The target is a cation:proton antiporter regulatory subunit from Actinomycetota.

Target sequence: MTEIHETELPGVGVLQEFDTVGGSRVGVLTTRAGRRELLFYDDEDPDSCRAMVHLDPEDGLVLADLLGGTHVVDAAASLQRLEGLAIDWLTVHRSSALAGSTIGDAGVRQGTGASIVAIIRGSSTNAAPGPADRLEVGDVVVAVGTPEAVERLTALVESG

Starting minibinder: SEEFVEEFRRLLEELGPSDEEFIEIATELFAEYFKKGYKDKVAFYKLVAEFNEDWEEYKKRKKQ

Predicted structure:
């Protein structure tokens, strides 16, 4: 019997992991918005995520059908109640109001209360970016703040 | 990862931060985490969870 290990990650969501018979670890992270990230770990270092796939809700249903034909019940359909510090890994969409703006011109801190602690662009990481640093389509923004502040920034980053 | 948790705990005891100051301290440590080249999303999520747990435990101790 495969044992599923469930970890509540305050500020992030719920992580559910199991070890396959073959010795691999597979994880599913359900975020506050109900999105899912499918995670694969290094066989020699299970704390190191080797690959990650972002799944919208529709993708999760398709994957469940492919693997076994059983729909996955969304155990995290309710909002995560996070205390203190929240974090999210946000991709700047083509339709985003922030695309092409600097952090300063977009008024990120002033308008949302959230801080950007890193911008990940391809293989490059701009740690602790400043007001003059520009946000581009496809960037991954690591946002930190109260849950409310991160939600406000998420809306700006992911919506048009 | 253990080094960031230990540093966070040390700063909590040294500075006695408010809720707002806790977020600022954590934000600075997260920036340093990325400056060292760490990019593993799951490891980072676990680090965030540990900071939140330690913060809540610290607050409980100070109320007692």
């Amino acid at each position: 019997m495969t044992e599923i290990h469930e970890t509540e990650l305050p500020g992030v969501g719920v992580l559910q992991e199991f070890d396959t018979v073959g010795g691999s670890r597979v994880g599913v992270l359900t975020t506050r918005a109900g999105r899912r990230e499918l995670l694969f770990y290094d066989d020699e270092d299970p704390d190191s995520c080797r690959a990650m796939v972002h799944l919208d809700p529709e993708d999760g249903l398709v994957l469940a059908d492919l693997l076994g034909g059983t729909h996955v019940v969304d155990a995290a359909a309710s909002l995560q109640r996070l205390e203190g510090l929240a974090i999210d890994w946000l991709t700047v969409h083509r339709s985003s109001a922030l695309a092409g703006s600097t952090i300063g011109d977009a008024g990120v801190r002033q308008g949302t209360g959230a801080s950007i602690v890193a911008i990940i662009r391809g293989s490059s990481t701009n740690a602790a970016p400043g007001p003059a640093d520009r946000l581009e389509v496809g960037d991954v923004v690591v946002a930190v703040g109260t849950p409310e502040a991160v939600e406000r920034l998420t809306a700006l980053v992911e919506s048009g | 990862s253990e080094e960031f948790v230990e540093e966070f705990r040390r700063l909590l005891e040294e500075l006695g931060p408010s809720d707002e100051e806790f977020i600022e301290i954590a934000t600075e440590l997260f920036a340093e985490y990325f400056k060292k080249g760490y990019k593993d999303k799951v490891a980072f999520y676990k680090l965030v969870a540990e900071f939140n747990e330690d913060w809540e435990e610290y607050k409980k101790r100070k109320k007692q």

All structures and effects on binding described here come from computational prediction, and none from laboratory measurement.

Q: The starting design, our first reference, has no reliable placement on the target, so its contacts are unknown. What does K41W+N52E+E56H, all in helix 3, do?

A: It is predicted to weaken binding. The variant cannot be placed reliably either, so no contact explains the loss.

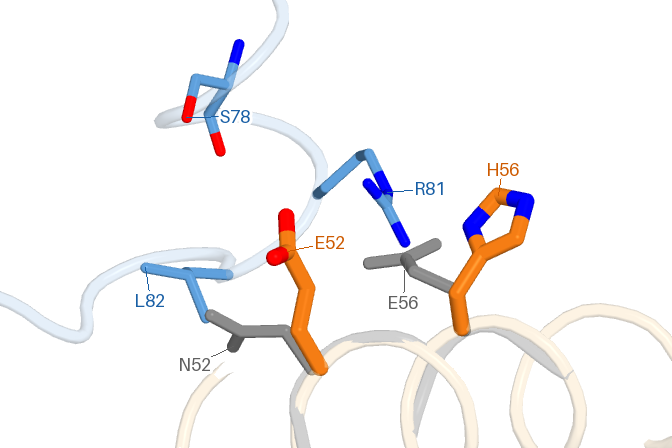
N52E and E56H near target S78, R81 and L82, with the old binder overlaid on the new pose (old side chains gray, new ones orange, target residues blue). Dashes in these pictures mark polar contacts in a single prediction; the text follows the consensus of the predictions, so the two can differ.

Q: What about D40L+K41M, which makes two charged residues hydrophobic where a loop meets helix 3?

A: This is a predicted loss. The binding mode stays uncertain, and so does the cause.

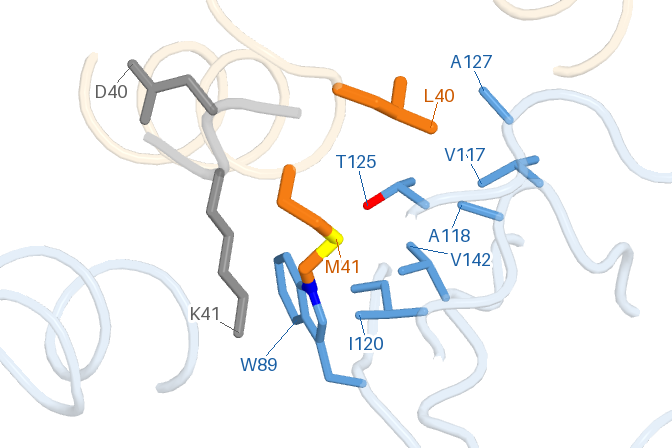
D40L and K41M, with target residues including W89, V117 and V142.

Q: How does K39S+A49D fare, shortening a loop side chain and adding an acid to helix 3?

A: Predicted binding weakens, again without a trustworthy structure to interpret.

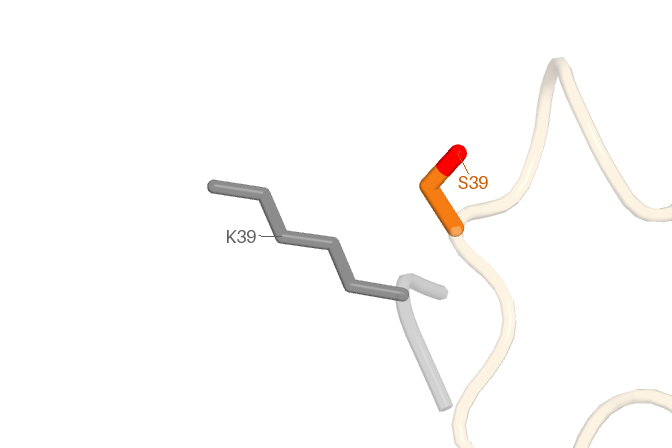
K39S, with the old binder overlaid on the new pose and no target residue close enough to draw.

Q: K41F+Y45L puts an aromatic ring at one helix 3 position and removes one a turn later. What follows?

A: A predicted loss, with the placement unresolved. The starting design remains the reference.

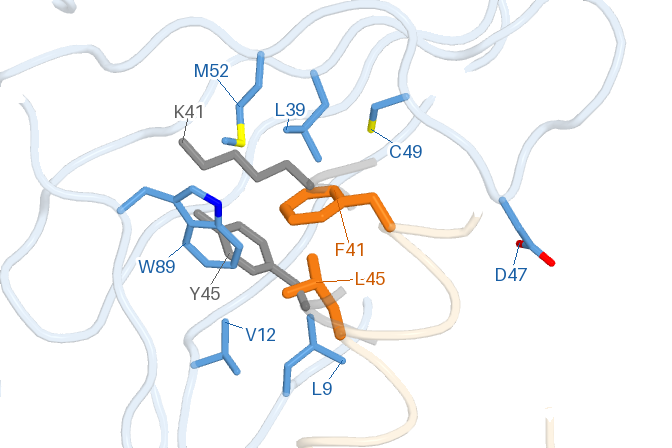
K41F and Y45L, with target residues including L9, V12 and W89.

Q: What happens with F34L+K39L, which places leucines in helix 2 and the following loop?

A: The modelled interface improves, and this variant becomes the reference. The binder now has a defined position, with L34 against target V117 and L39 grazing target T125. Removing a charge beside a largely hydrophobic surface may help, but the two changes are not tested separately.

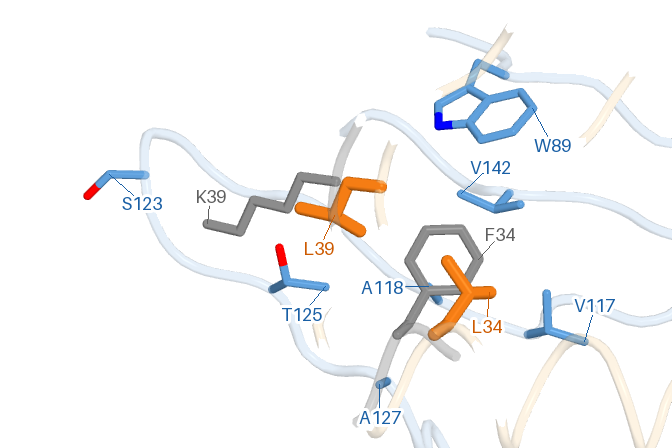
F34L and K39L, with target residues including V117 and T125.

Q: Binder A26 in helix 2 rests on target L85, and F44 in helix 3 on target I87 and W89. What does A26L+F44K do?

A: It brings a large predicted loss, and the binder's position becomes uncertain. Leucine may crowd L85, while lysine would bring a charge onto a hydrophobic patch. Either could be responsible.

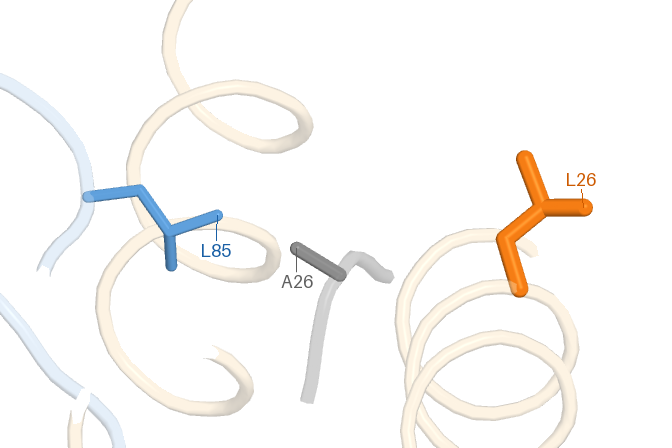
A26L beside target L85, with the variant overlaid on the reference pose.

Q: Binder F30 in helix 2 contacts target L85, I87 and V144, whereas V42 and A43 in helix 3 make no lasting contact. How does F30V+V42L+A43K compare?

A: The modelled interface deteriorates, and no dependable pose remains. Lost packing from the ring is one possible cause, but the helix 3 changes could matter too.

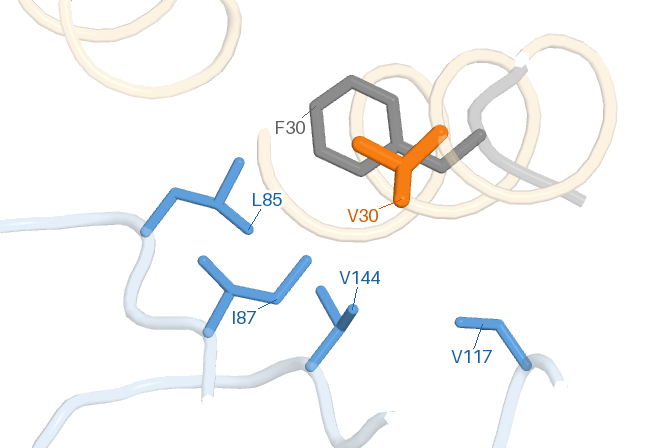
F30V with target L85, I87, V117 and V144.

Q: Binder L39 brushes target T125, and F51 in helix 3 leans on target L85. What comes of L39N+F51I?

A: It is predicted to weaken binding greatly, leaving the binder without a clear placement. A polar residue at 39 may undo what leucine offers, or isoleucine, branched near the backbone, may suit the helix and L85 less well.

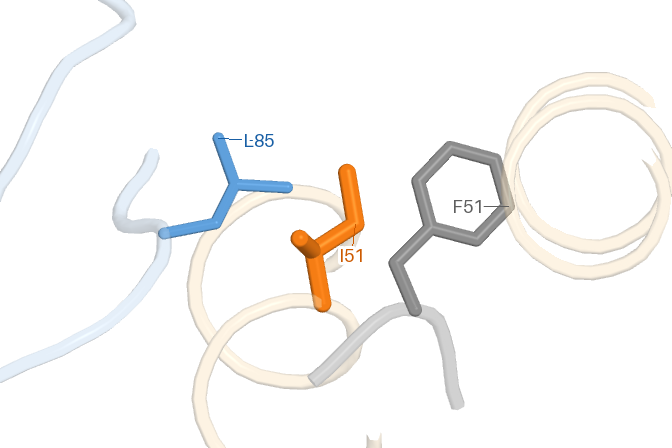
F51I beside target L85, with the variant overlaid on the reference pose.

Q: Binder T27 in helix 2 lightly contacts target S115, V117 and V144. N52 sits against target L85 and hydrogen-bonds to its backbone. What about T27I+N52Y?

A: The modelled interface deteriorates sharply, and the pose is no longer reliable. Tyrosine probably cannot reproduce the short amide's backbone hydrogen bond, though T27I may share the blame.

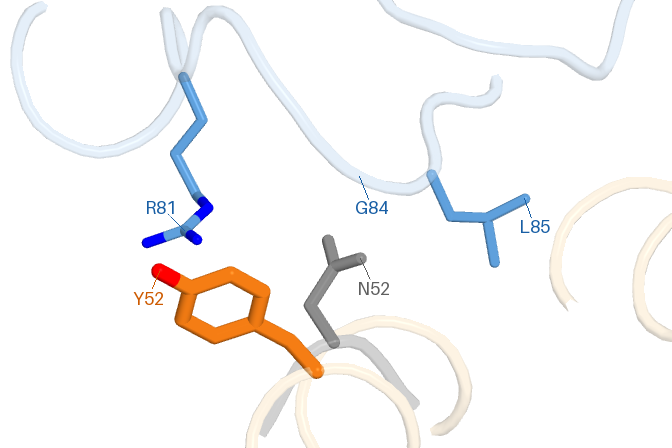
N52Y near target R81, G84 and L85, with the variant overlaid on the reference pose.

Q: Binder D19 in helix 2 has no steady partner, and K41 lies against target W89. Does D19E+K41R, which preserves both charges, make a difference?

A: Yes, it gives a predicted gain and is carried forward. R41 keeps the W89 contact and adds a salt bridge to target D88, while E19 approaches the like-charged target E83. Arginine seems the likelier contributor, since it can lie along an aromatic ring while reaching an acid.

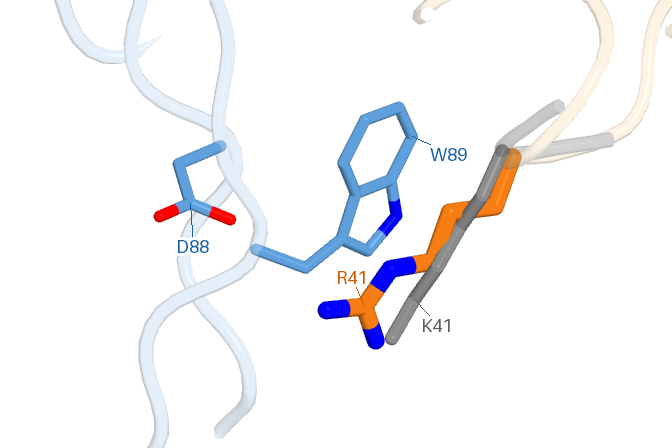
K41R with target D88 and W89.

Q: In helix 2, binder F30 covers target L85, I87 and V144, L34 meets target V117, and K35 meets target A127. What does F30V+L34F+K35R do?

A: It is predicted to strengthen binding and becomes the reference. V30 only skims the surface, but the restored F34 reaches target W89, V117, A118 and V142. R35 stays on A127, and binder L39 settles against target T125. The gain comes despite binder F22 losing target L85, and binder R41 and Y45 losing their bonds to target D88.

A ring may be more useful at 34 than at 30. Note that F30V appears in both a predicted loss and a predicted gain, so the accompanying changes matter.

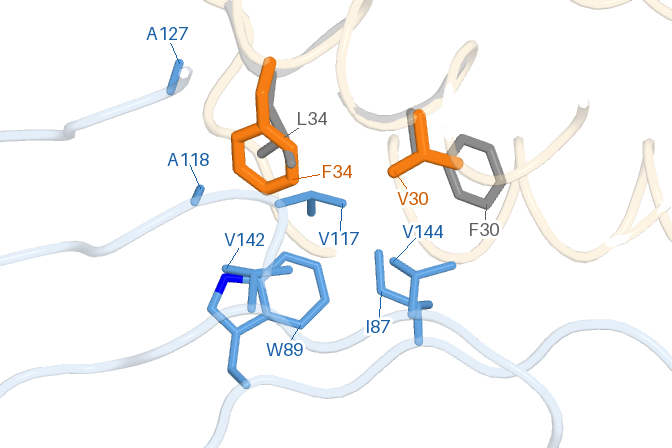
L34F and F30V, with target residues including W89, V117, V142 and V144.

Q: Binder F22 in helix 2 rests on target G84, and F44 on target I87 and W89. How does F22T+F44W fare?

A: The predicted loss is large. T22 has no persistent contact, while W44 keeps both partners. Salt bridges form from binder E24 to target R109 and from R41 to target D88, and Y45 hydrogen-bonds to D88, yet these do not compensate. Lost packing at 22 or excess bulk at 44 may outweigh them.

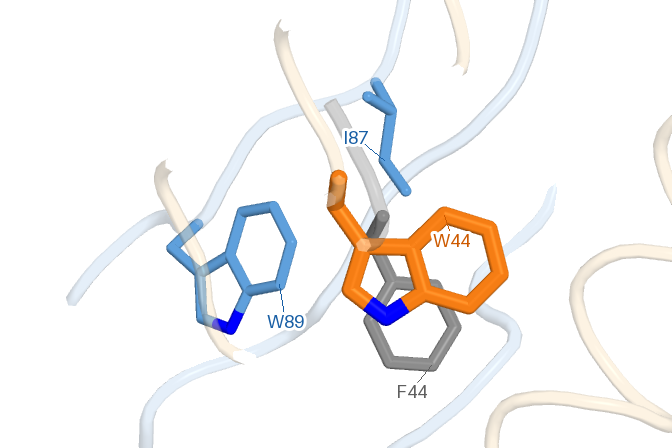
F44W with target I87 and W89.

Q: F44A+K59Y removes the ring touching target I87 and W89 and alters a helix 3 position with no regular target contact. What is the result?

A: The modelled interface improves, and both changes are kept. A44 still touches W89, and Y59 finds no stable partner. Binder F34 trades W89 for I87, R35 shifts from target A127 to A128, and R41 regains its salt bridge to target D88. A small residue at 44 may let its neighbours seat better, although an effect of K59Y cannot be excluded.

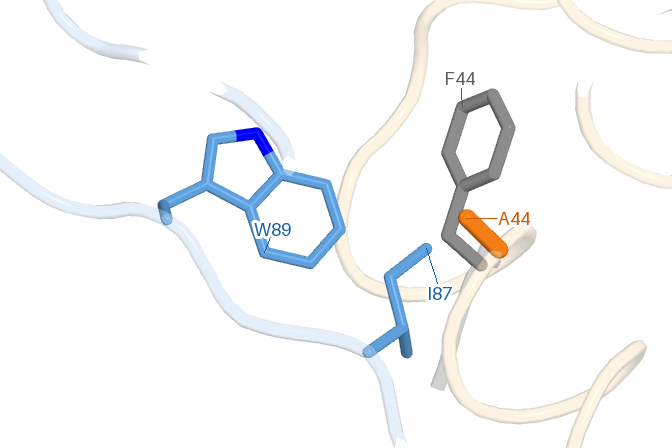
F44A with target I87 and W89.

Q: Binder L39 lies against target T125, and V48 in helix 3 against target L85 and I87. What follows from L39M+V48A?

A: A predicted loss. M39 retains T125, but A48 hardly reaches its two partners. Binder F34, Y45 and F51 pick up contacts with target W89, D88 and L85, respectively. Thinner hydrophobic packing at 48 plausibly costs more than these return.

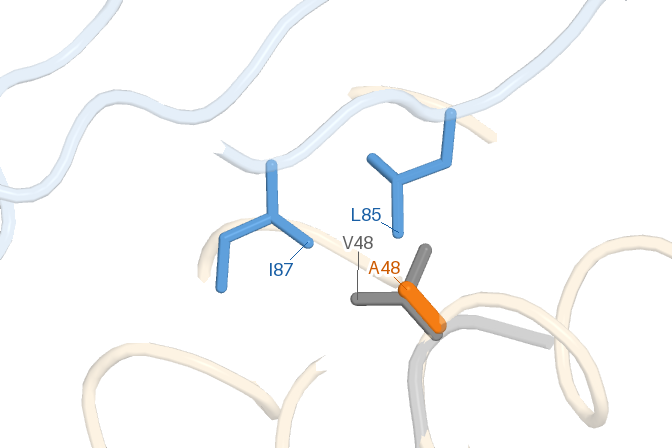
V48A with target L85 and I87.

Q: Binder F22 touches target G84, and Y45 spans target I87 and W89. What does F22Y+Y45M do?

A: It is predicted to weaken binding. Y22 only grazes target G84 and L85, and M45 keeps W89 but loses I87. Binder I23 moves from target G145 to G84, and the R41 salt bridge disappears. Flexible methionine may replace a broad ring poorly, and the added hydroxyl at 22 may also disturb the fit.

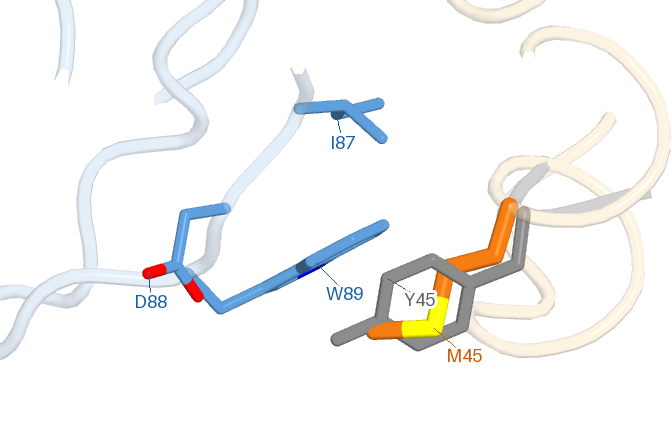
Y45M with target I87, D88 and W89.

Q: Binder F34 contacts target I87, V117 and V142, R41 engages target D88 and W89, and E56 in helix 3 forms a salt bridge with target R81. How does F34L+R41N+E56D compare?

A: The modelled interface deteriorates severely. L34 keeps V117 and V142 but loses I87. N41 touches and hydrogen-bonds to W89 without pairing with D88, and D56 no longer holds R81. Binder I23 gains target G84. All three side chains are smaller, so lost reach is a likely cause, though their shares cannot be separated.

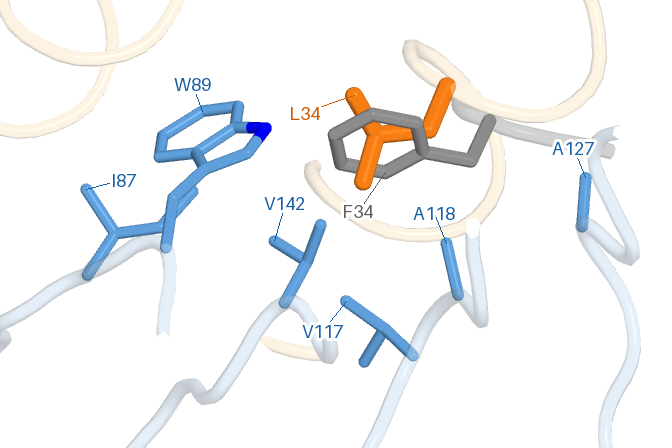
F34L, with target residues including I87, V117 and V142.

The best design overall is the reference established by F44A+K59Y. It differs from the start by D19E+F30V+K35R+K39L+K41R+F44A+K59Y, a large predicted gain with a confidently modelled interface.

Final sequence: SEEFVEEFRRLLEELGPSEEEFIEIATELVAEYFRKGYLDRVAAYKLVAEFNEDWEEYYKRKKQ

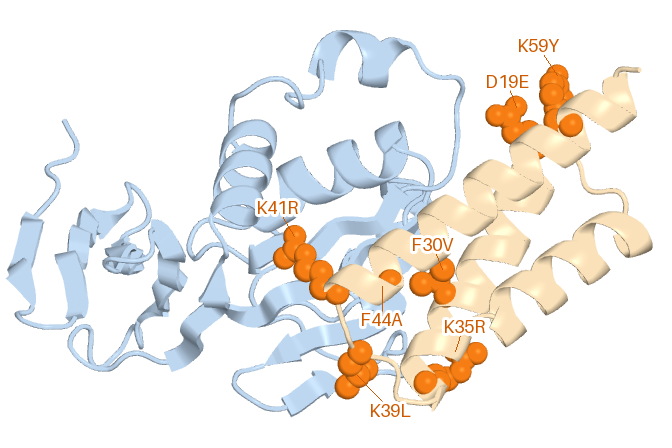
The final complex, with the target pale blue, the binder pale orange and side chains that differ from the start as orange spheres.

The predictions favor a binder whose helices 2 and 3 cover the target's hydrophobic strand residues I87, W89, V117, V142 and V144, together with loop residue L85. On the binder, they favor aromatic rings at F22, F34 and Y45, valine at 48 and leucine at loop position 39, combined with small side chains at 26, 30 and 44. Binder I23, T27, A31 and R35 extend the packing. The favored polar partners are R41 for target D88 and W89, N52 for the backbone of target L85, and E56 for target R81.

The predictions argue against lysine or tryptophan at binder position 44, added bulk at 26 or 52, and shortening the side chains at 22, 41, 48 or 56. Because every variant combines changes, these preferences are inferences. They suggest getting the hydrophobic fit right first, since extra salt bridges can accompany even a large predicted loss.